Side-chain substitutions in a minibinder designed against peptidyl-tRNA hydrolase

The target was a peptidyl-tRNA hydrolase from mosquitoes (Culicidae), possibly a single domain of the full protein. Its site combined a hydrophobic face of the N-terminal helix with a more polar helical stretch later in the chain, and the binder was a 63-residue minibinder.

Target sequence: MNLLKSVVKAVAGPTKMVLVVRSDLGLKKGKIASQCAHAAVMCYVRSASVNESMLKRWLVQGQPKIVVKVDDLEGMERIAELAAEKKVVAEIVRDAGRTQVQSGTETVLGLGPDSAEVIDSLAGHLKLM

Starting binder sequence: QKNPKNAEQRHKLRRDLRVLLEIFELSVEHARERGASEKQLAEGREKFEKAKEIFEAIIEALQ

Modelled complex:
């Protein structure tokens, strides 16, 4: 339907945001959904400051998002470190401790938005939720 | 001939073209910062110019 969306994807390449959830926490679906939403907003805010061109590409492309899982905290933190090295926006959501988990628990890592190729280099090996 | 529906479509397409131009300019700056070669920049420019021509042709057809 949108000529602009198709043209931007063809000319500049596909983009996506990936939301990495810790599977070892046993979070219920509602908590996962809210924590992922929080991560997406954090990534948006940061990208508006440090990667505006990529943010605009992603917005025009319909804000594609994929949710994946990582086994534990160590795995999530290693991906965050790699993202920092590659200068990819990475935001960690920390739960307030009101339900299910202890206060300050790292629950979701948001990556991007960035080129699909770069995002896949960081998290392409992770399984979908 | 002046068709109100065509005028509205032309206006939308011109707005979309301005967004495309902005994205291209920001993408070029970003690519240079990452060390893109002159060949990579030329390839991107060619794709952009083709896209721009498509928008302009459609706008002209809607006169």
């Amino acid at each position: 339907m949108n000529l602009l969306k198709s043209v931007v994807k063809a000319v500049a390449g596909p983009t996506k945001m990936v939301l990495v959830v810790r599977s070892d926490l046993g979070l219920k679906k509602g908590k996962i959904a809210s924590q992922c939403a929080h991560a997406a907003v954090m990534c948006y805010v940061r990208s508006a400051s440090v990667n505006e061109s990529m943010l605009k590409r992603w917005l025009v492309q319909g804000q594609p998002k994929i949710v994946v899982k990582v086994d534990d905290l160590e795995g999530m933190e290693r991906i965050a470190e790699l993202a920092a090295e590659k200068k990819v926006v990475a935001e960690i959501v920390r739960d307030a401790g009101r339900t299910q988990v202890q206060s300050g628990t790292e629950t979701v890592l948001g990556l991007g938005p960035d080129s699909a190729e770069v995002i896949d280099s960081l998290a392409g090996h992770l399984k979908l939720m | 001939q002046k068709n109100p529906k065509n005028a509205e479509q032309r206006h939308k397409l011109r707005r979309d073209l301005r967004v495309l131009l902005e994205i291209f300019e920001l993408s070029v700056e970003h690519a240079r910062e990452r060390g893109a070669s002159e060949k990579q920049l030329a390839e991107g420019r060619e794709k952009f110019e083709k896209a721009k021509e498509i928008f302009e042709a459609i706008i002209e057809a809607l006169q």

On the first helix of the starting binder, D16 and V19 lay against target L4, L20 against V7, I23 against V8 and K56, and L26 against S53. Binder E22 formed a salt bridge with target K56 but also sat near the like charge of target E52. On the second helix, K47 met target V11, and F55 covered target L3, L4 and V7.

Each round altered the running best and was compared with it. All structures and outcomes described here came from computation, and none from measurement.

Round 1 combined E22D in the first helix with A51G in the second, and the pair was predicted to be beneficial. The shorter D22 kept no steady contact with the target, giving up both the salt bridge to K56 and the unfavorable approach to E52. G51, like the alanine before it, only grazed target V7 and V11, while binder F48 gained contact with V11 and binder I58 with L3. Relief of repulsion or closer seating of the second helix may have helped, but neither substitution was isolated. Both were carried forward.

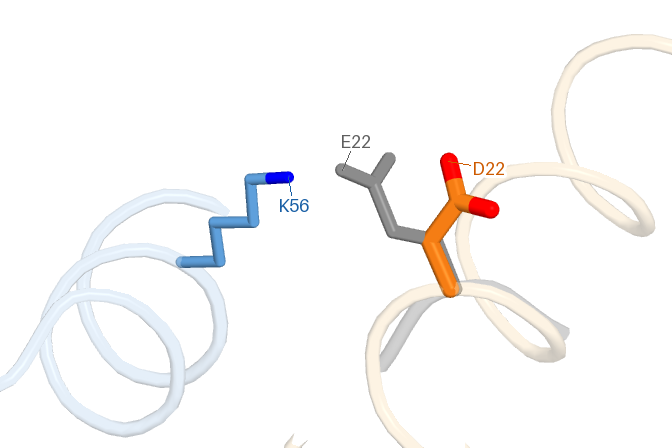
Binder E22D beside target K56, with the old side chain in gray, the new one in orange and the target residue in blue. Each close-up shows one of several predicted models, with close polar atoms joined by dashes; some don't hold up in repeat predictions, and the text doesn't count them.

In round 2, L20I was predicted to be strongly deleterious. Leucine had rested on target V7, whereas the isoleucine variant could not be placed on the target with confidence. The two residues are equal in size and similarly hydrophobic, so shape probably mattered, with branching next to the backbone fitting poorly here.

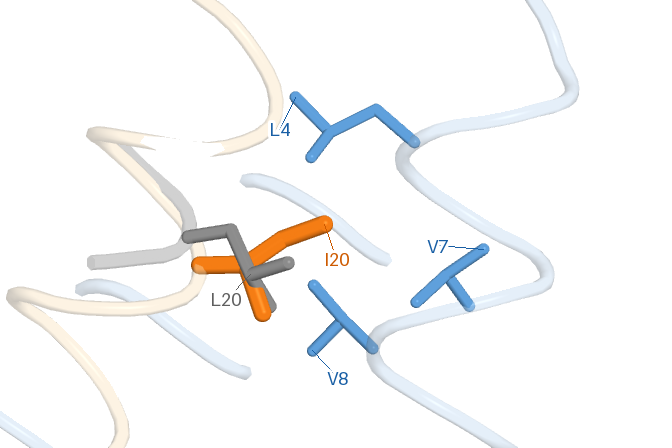
Binder L20I with target L4, V7 and V8.

Round 3 introduced A42E in the second helix, and predicted affinity was higher. Neither alanine nor glutamate made steady contact with the target, so the contacts did not explain the gain. A42E joined the running best.

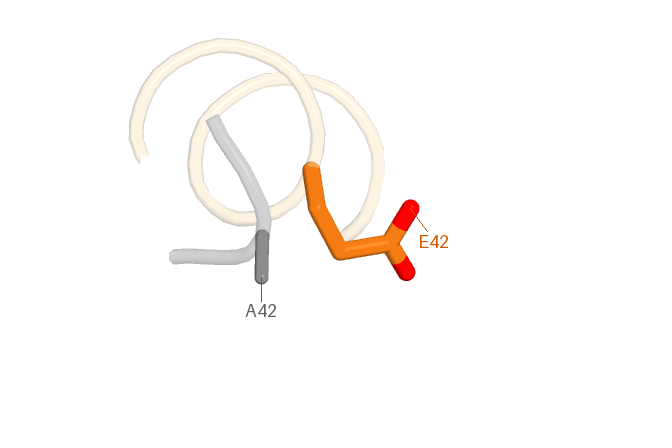
Binder A42E, with no target residue near enough to be drawn.

The substitutions of round 4, L20E and F55H, came out far behind in the prediction. Binder L20 had met target V7 and F55 had covered L3, L4 and V7, but the variant had no reliable binding mode. A carboxylate and a smaller, more polar ring were probably poor partners for this hydrophobic patch, although their effects could not be separated.

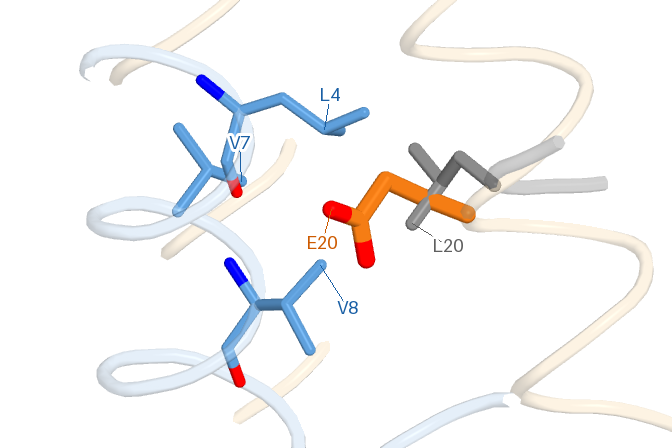
Binder L20E with target L4, V7 and V8.

In round 5, G44I in the second helix was predicted to stabilize the complex greatly. Position 44 had no steady target contact before or after. Elsewhere, binder H30 came to lie against N51 in a target loop, and binder I23 lost its contact with V8. The benefit was therefore probably indirect: replacing a flexible glycine with a bulky residue may have stiffened the helix or adjusted how the binder's helices sat together. G44I was retained.

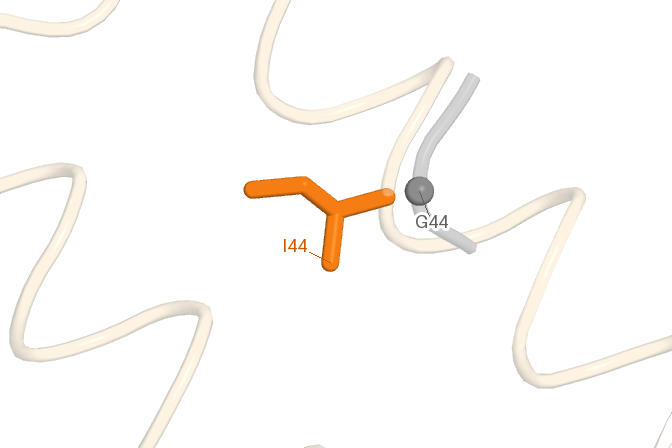
Binder G44I, with no target residue close enough to appear.

Round 6 made the substitution H30N in the first helix, and predicted affinity was lower. Histidine had packed against target N51, whereas asparagine only brushed N51 and S53, suggesting that the ring's size and reach were useful. Binder R34 also moved away from the like charge of target K87, but any relief was apparently too small to compensate.

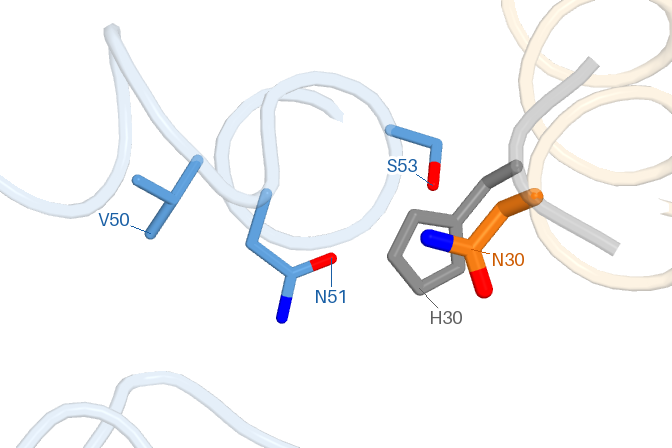
Binder H30N with target V50, N51 and S53.

I54L, tested in round 7, was predicted to be deleterious. Both isomers made only glancing contact with target L3 and V7 from the second helix, which left the loss unexplained. The running best kept its isoleucine.

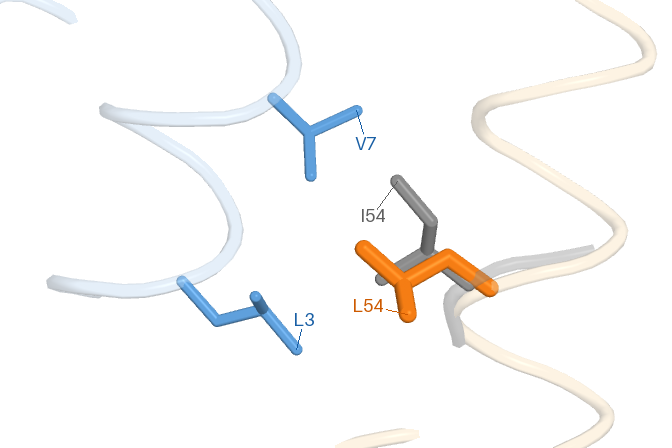
Binder I54L with target L3 and V7.

In round 8, L20K was predicted to destabilize the complex severely. With lysine replacing the leucine that lay on target V7, no dependable arrangement of the two proteins emerged. The likely cause was the cost of bringing a charged amino group into a nonpolar part of the interface.

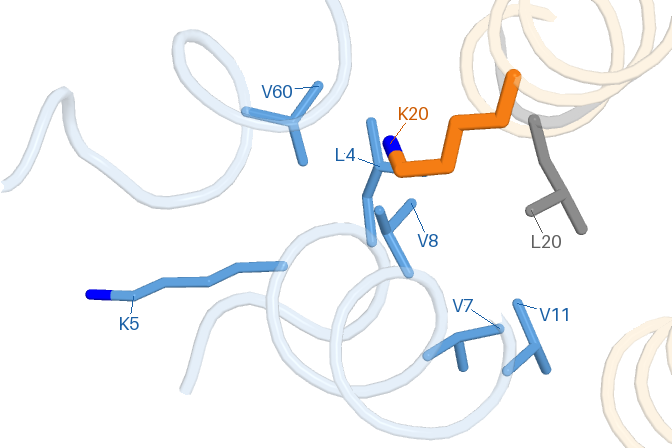
Binder L20K laid onto the earlier design's pose, with target L4, K5, V7, V8, V11 and V60.

Round 9 paired D16F with L26P, both in the first helix, and predicted affinity was much lower. In the running best, D16 lay against target L4, and L26 against E52, S53 and K56; the variant's placement was uncertain. Phenylalanine adds considerable bulk and proline removes a helical backbone hydrogen bond, so either could have contributed.

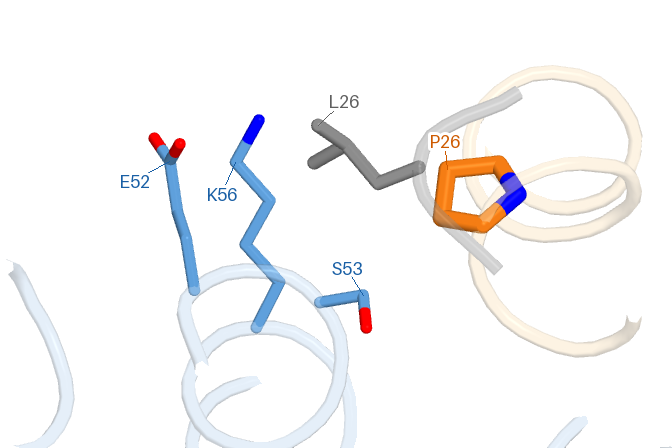
Binder L26P with target E52, S53 and K56.

Round 10 tested D16F alone, which came out far behind in the prediction. Aspartate's contact with target L4 again gave way to an uncertain binding mode, so this substitution could cause a large loss without the proline. Although L4 is hydrophobic, the space beside it may have been too small for an aromatic ring.

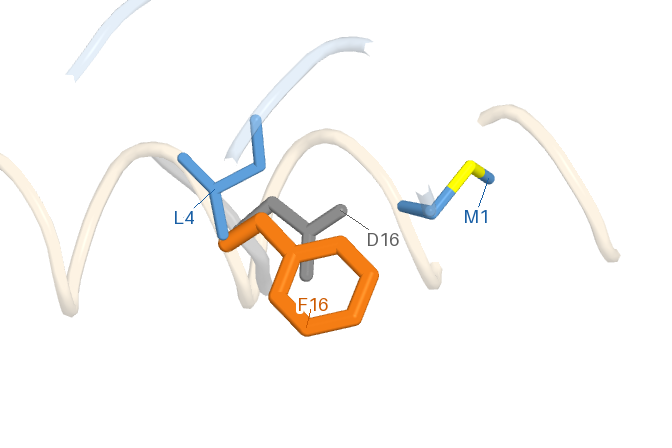
Binder D16F with target M1 and L4.

In round 11, I23D was predicted to be strongly deleterious. Binder I23 had lain against target K56 and R57, and the aspartate variant found no convincing position. An acid might seem a natural partner for these basic residues, but both have long hydrocarbon stems, and isoleucine probably supplied nonpolar packing that a short carboxylate could not replace.

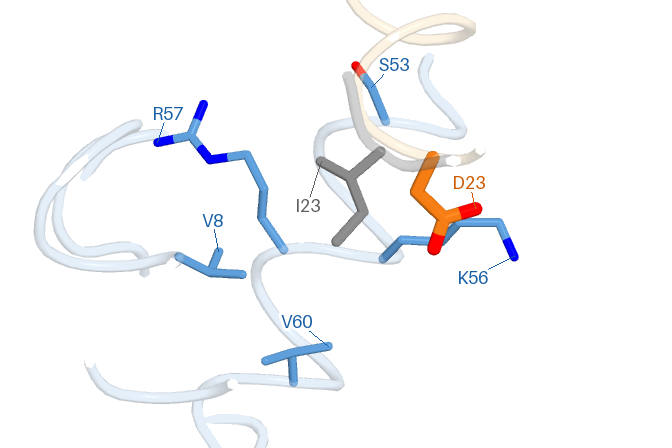
Binder I23D laid onto the earlier design's pose, with target V8, S53, K56, R57 and V60.

Round 12 brought L20Y together with L26V, and predicted affinity was much lower. Y20 still met target V7, but the shorter V26 kept only S53, losing E52 and K56. Binder D22 formed a salt bridge with K56, while binder H30 left N51 and R34 moved away from K87. Reduced packing on the polar stretch or a hydroxyl near the hydrophobic patch could each have been responsible, and the new salt bridge did not make up the difference.

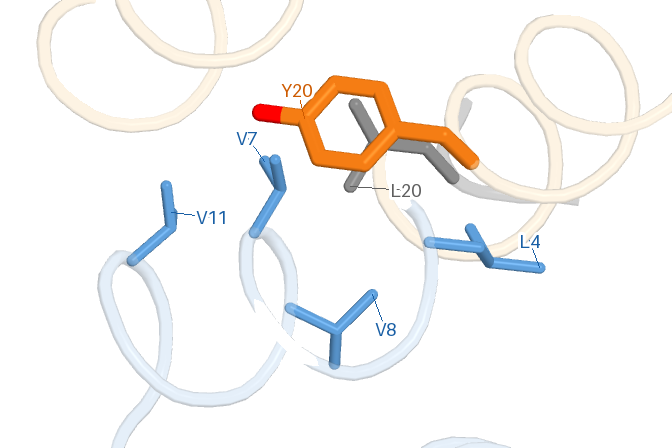
Binder L20Y with target L4, V7, V8 and V11.

The second-helix substitution K47L, in round 13, was predicted to destabilize the complex greatly. Lysine only grazed target V11 in the running best, yet the leucine variant could not be positioned reliably. So light a contact did not account for the loss, which may instead have reflected a role for the charge or the polar surface.

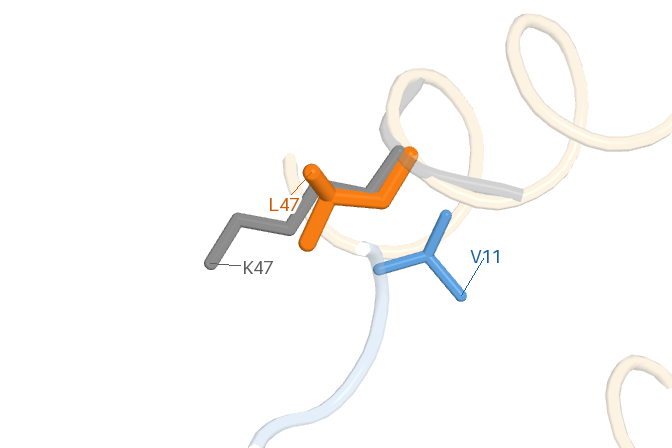
Binder K47L laid onto the earlier design's pose, with target V11.

In round 14, D16A came out behind in the prediction. Alanine preserved the contact with target L4, and the loss was milder than with phenylalanine. A small residue thus seemed easier to accommodate, while aspartate apparently offered something beyond packing that the contacts did not reveal.

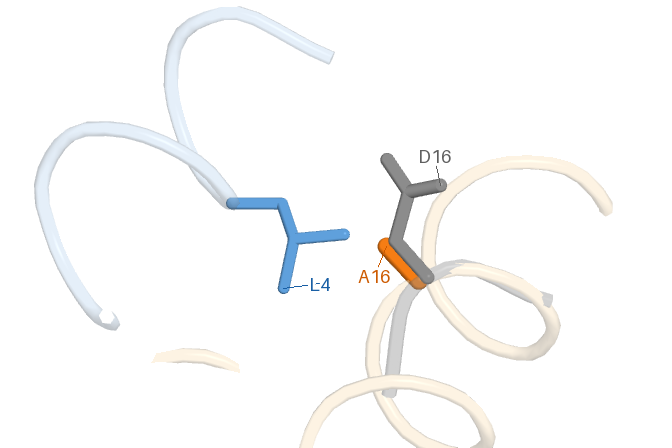
Binder D16A with target L4.

Round 15 combined I23R with F48M, and the pair was predicted to be highly deleterious. Binder I23 had met target K56 and R57, and F48 had met V11, but the variant yielded no trustworthy model of the complex. Arginine may have been repelled by the basic target residues, and flexible methionine may have been a poor replacement for the ring. Their shares of the loss were unknown.

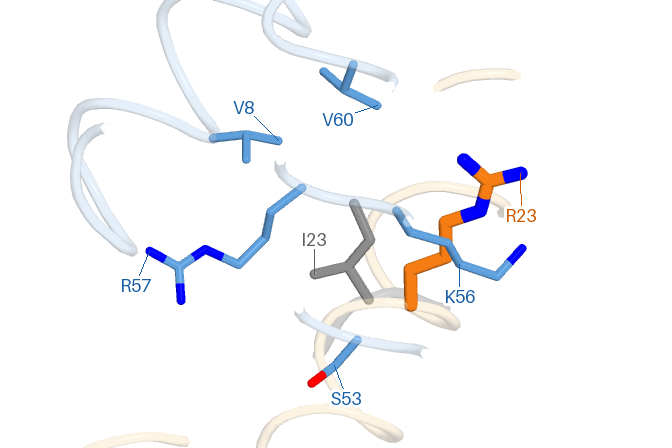
Binder I23R laid onto the earlier design's pose, with target V8, S53, K56, R57 and V60.

With L13V and L26P in round 16, predicted affinity was lower. Position 13 on the first helix lost its faint contact with target L3, and P26 kept S53 but not E52 or K56. The interface also rearranged: binder I23 regained V8, H30 moved from target N51 to M54, and R34 exchanged its proximity to K87 for a salt bridge with target D114. Proline at position 26 was thus compatible with a modelled complex, although the new contacts apparently did not repay the combined cost of the substitutions.

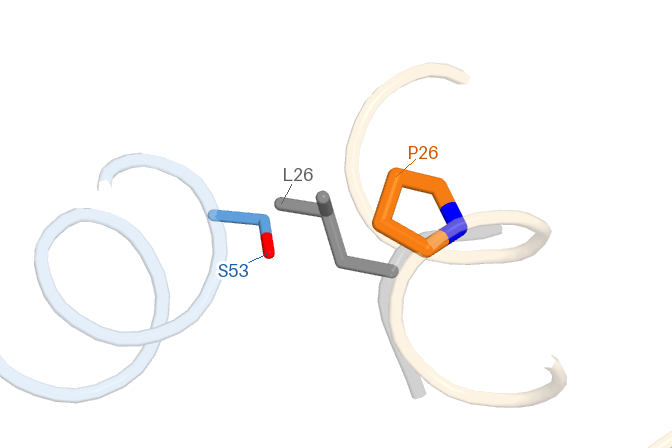
Binder L26P with target S53, the old binder laid onto the new pose.

In round 17, L26Y was predicted to destabilize the complex strongly. Tyrosine retained target S53 and K56 but lost E52. Binder I23 picked up V8, while H30 parted from target N51 and R34 from K87. The larger ring may have displaced this end of the first helix from the position that leucine allowed.

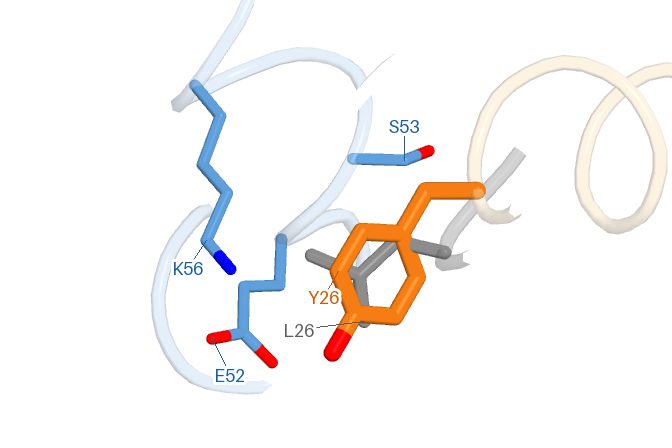
Binder L26Y with target E52, S53 and K56.

Round 18 introduced L20F and F48Y, which together were predicted to be neutral. F20 extended from target V7 onto V8 and V11, and Y48 kept the contact with V11. Position 20 could evidently hold a nonpolar ring, at least alongside Y48, but broader contact brought no clear gain, and opposing effects could not be excluded. Neither substitution was carried forward.

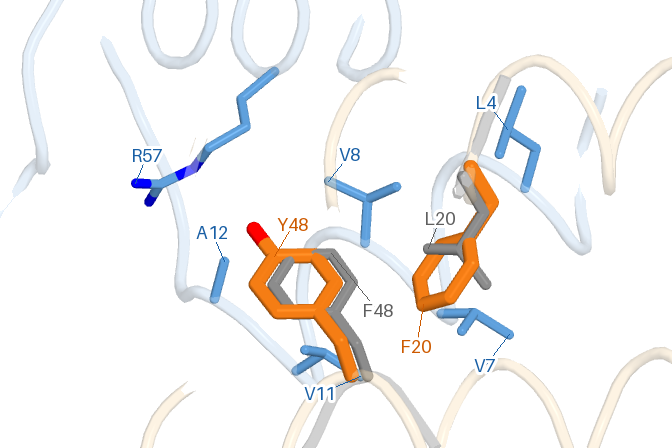
Binder L20F and F48Y with target L4, V7, V8, V11, A12 and R57.

In round 19, I23F with F48L came out far behind in the prediction. Where I23 had rested on target K56 and R57 and F48 on V11, no well-defined interface remained. Both replacements were hydrophobic, which pointed to a problem of fit, whether too much bulk at position 23, too little reach at position 48, or both.

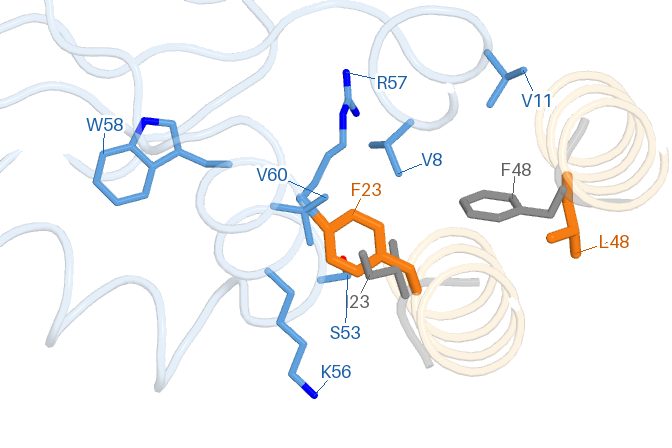
Binder I23F and F48L with target V8, V11, S53, K56, R57, W58 and V60.

The best design overall was the one obtained in round 5. It carried E22D, A42E, G44I and A51G, and its predicted affinity was much higher than that of the starting binder, with a confidently modelled interface.

Final binder sequence: QKNPKNAEQRHKLRRDLRVLLDIFELSVEHARERGASEKQLEEIREKFEKGKEIFEAIIEALQ

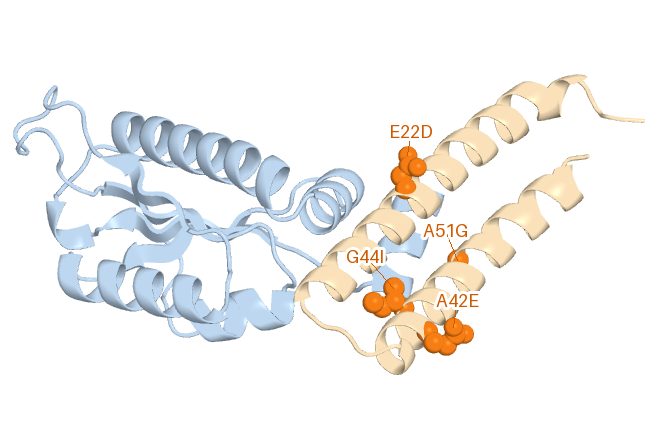
The whole final complex, with the target in pale blue, the binder in pale orange and the side chains that differ from the start as orange spheres.

Taken together, the predictions favored a binder that covered the target's N-terminal helix with closely fitting, mostly nonpolar side chains: V19 on target L4, L20 on V7, F48 on V11, F55 across L3, L4 and V7, and I58 on L3. Position 20 suited leucine, with phenylalanine tolerated alongside Y48, whereas isoleucine and lysine were strongly disfavored. Beside target L4, position 16 did better with aspartate than with alanine, and far better than with phenylalanine.

On the polar stretch, the predictions favored packing over added charge pairing, with binder I23 against K56 and R57, L26 against E52, S53 and K56, and H30 against N51. Binder R34 lay against target K87 despite their like charges. The changes to avoid were an acid at position 23, tyrosine at 26, asparagine at 30 and leucine at 47 or 54; variants with proline or valine at 26 also fell behind, though always with a second substitution. None of the retained substitutions made firm contact with the target, so the predictions favored preserving the central packing residues while adjusting the positions around them.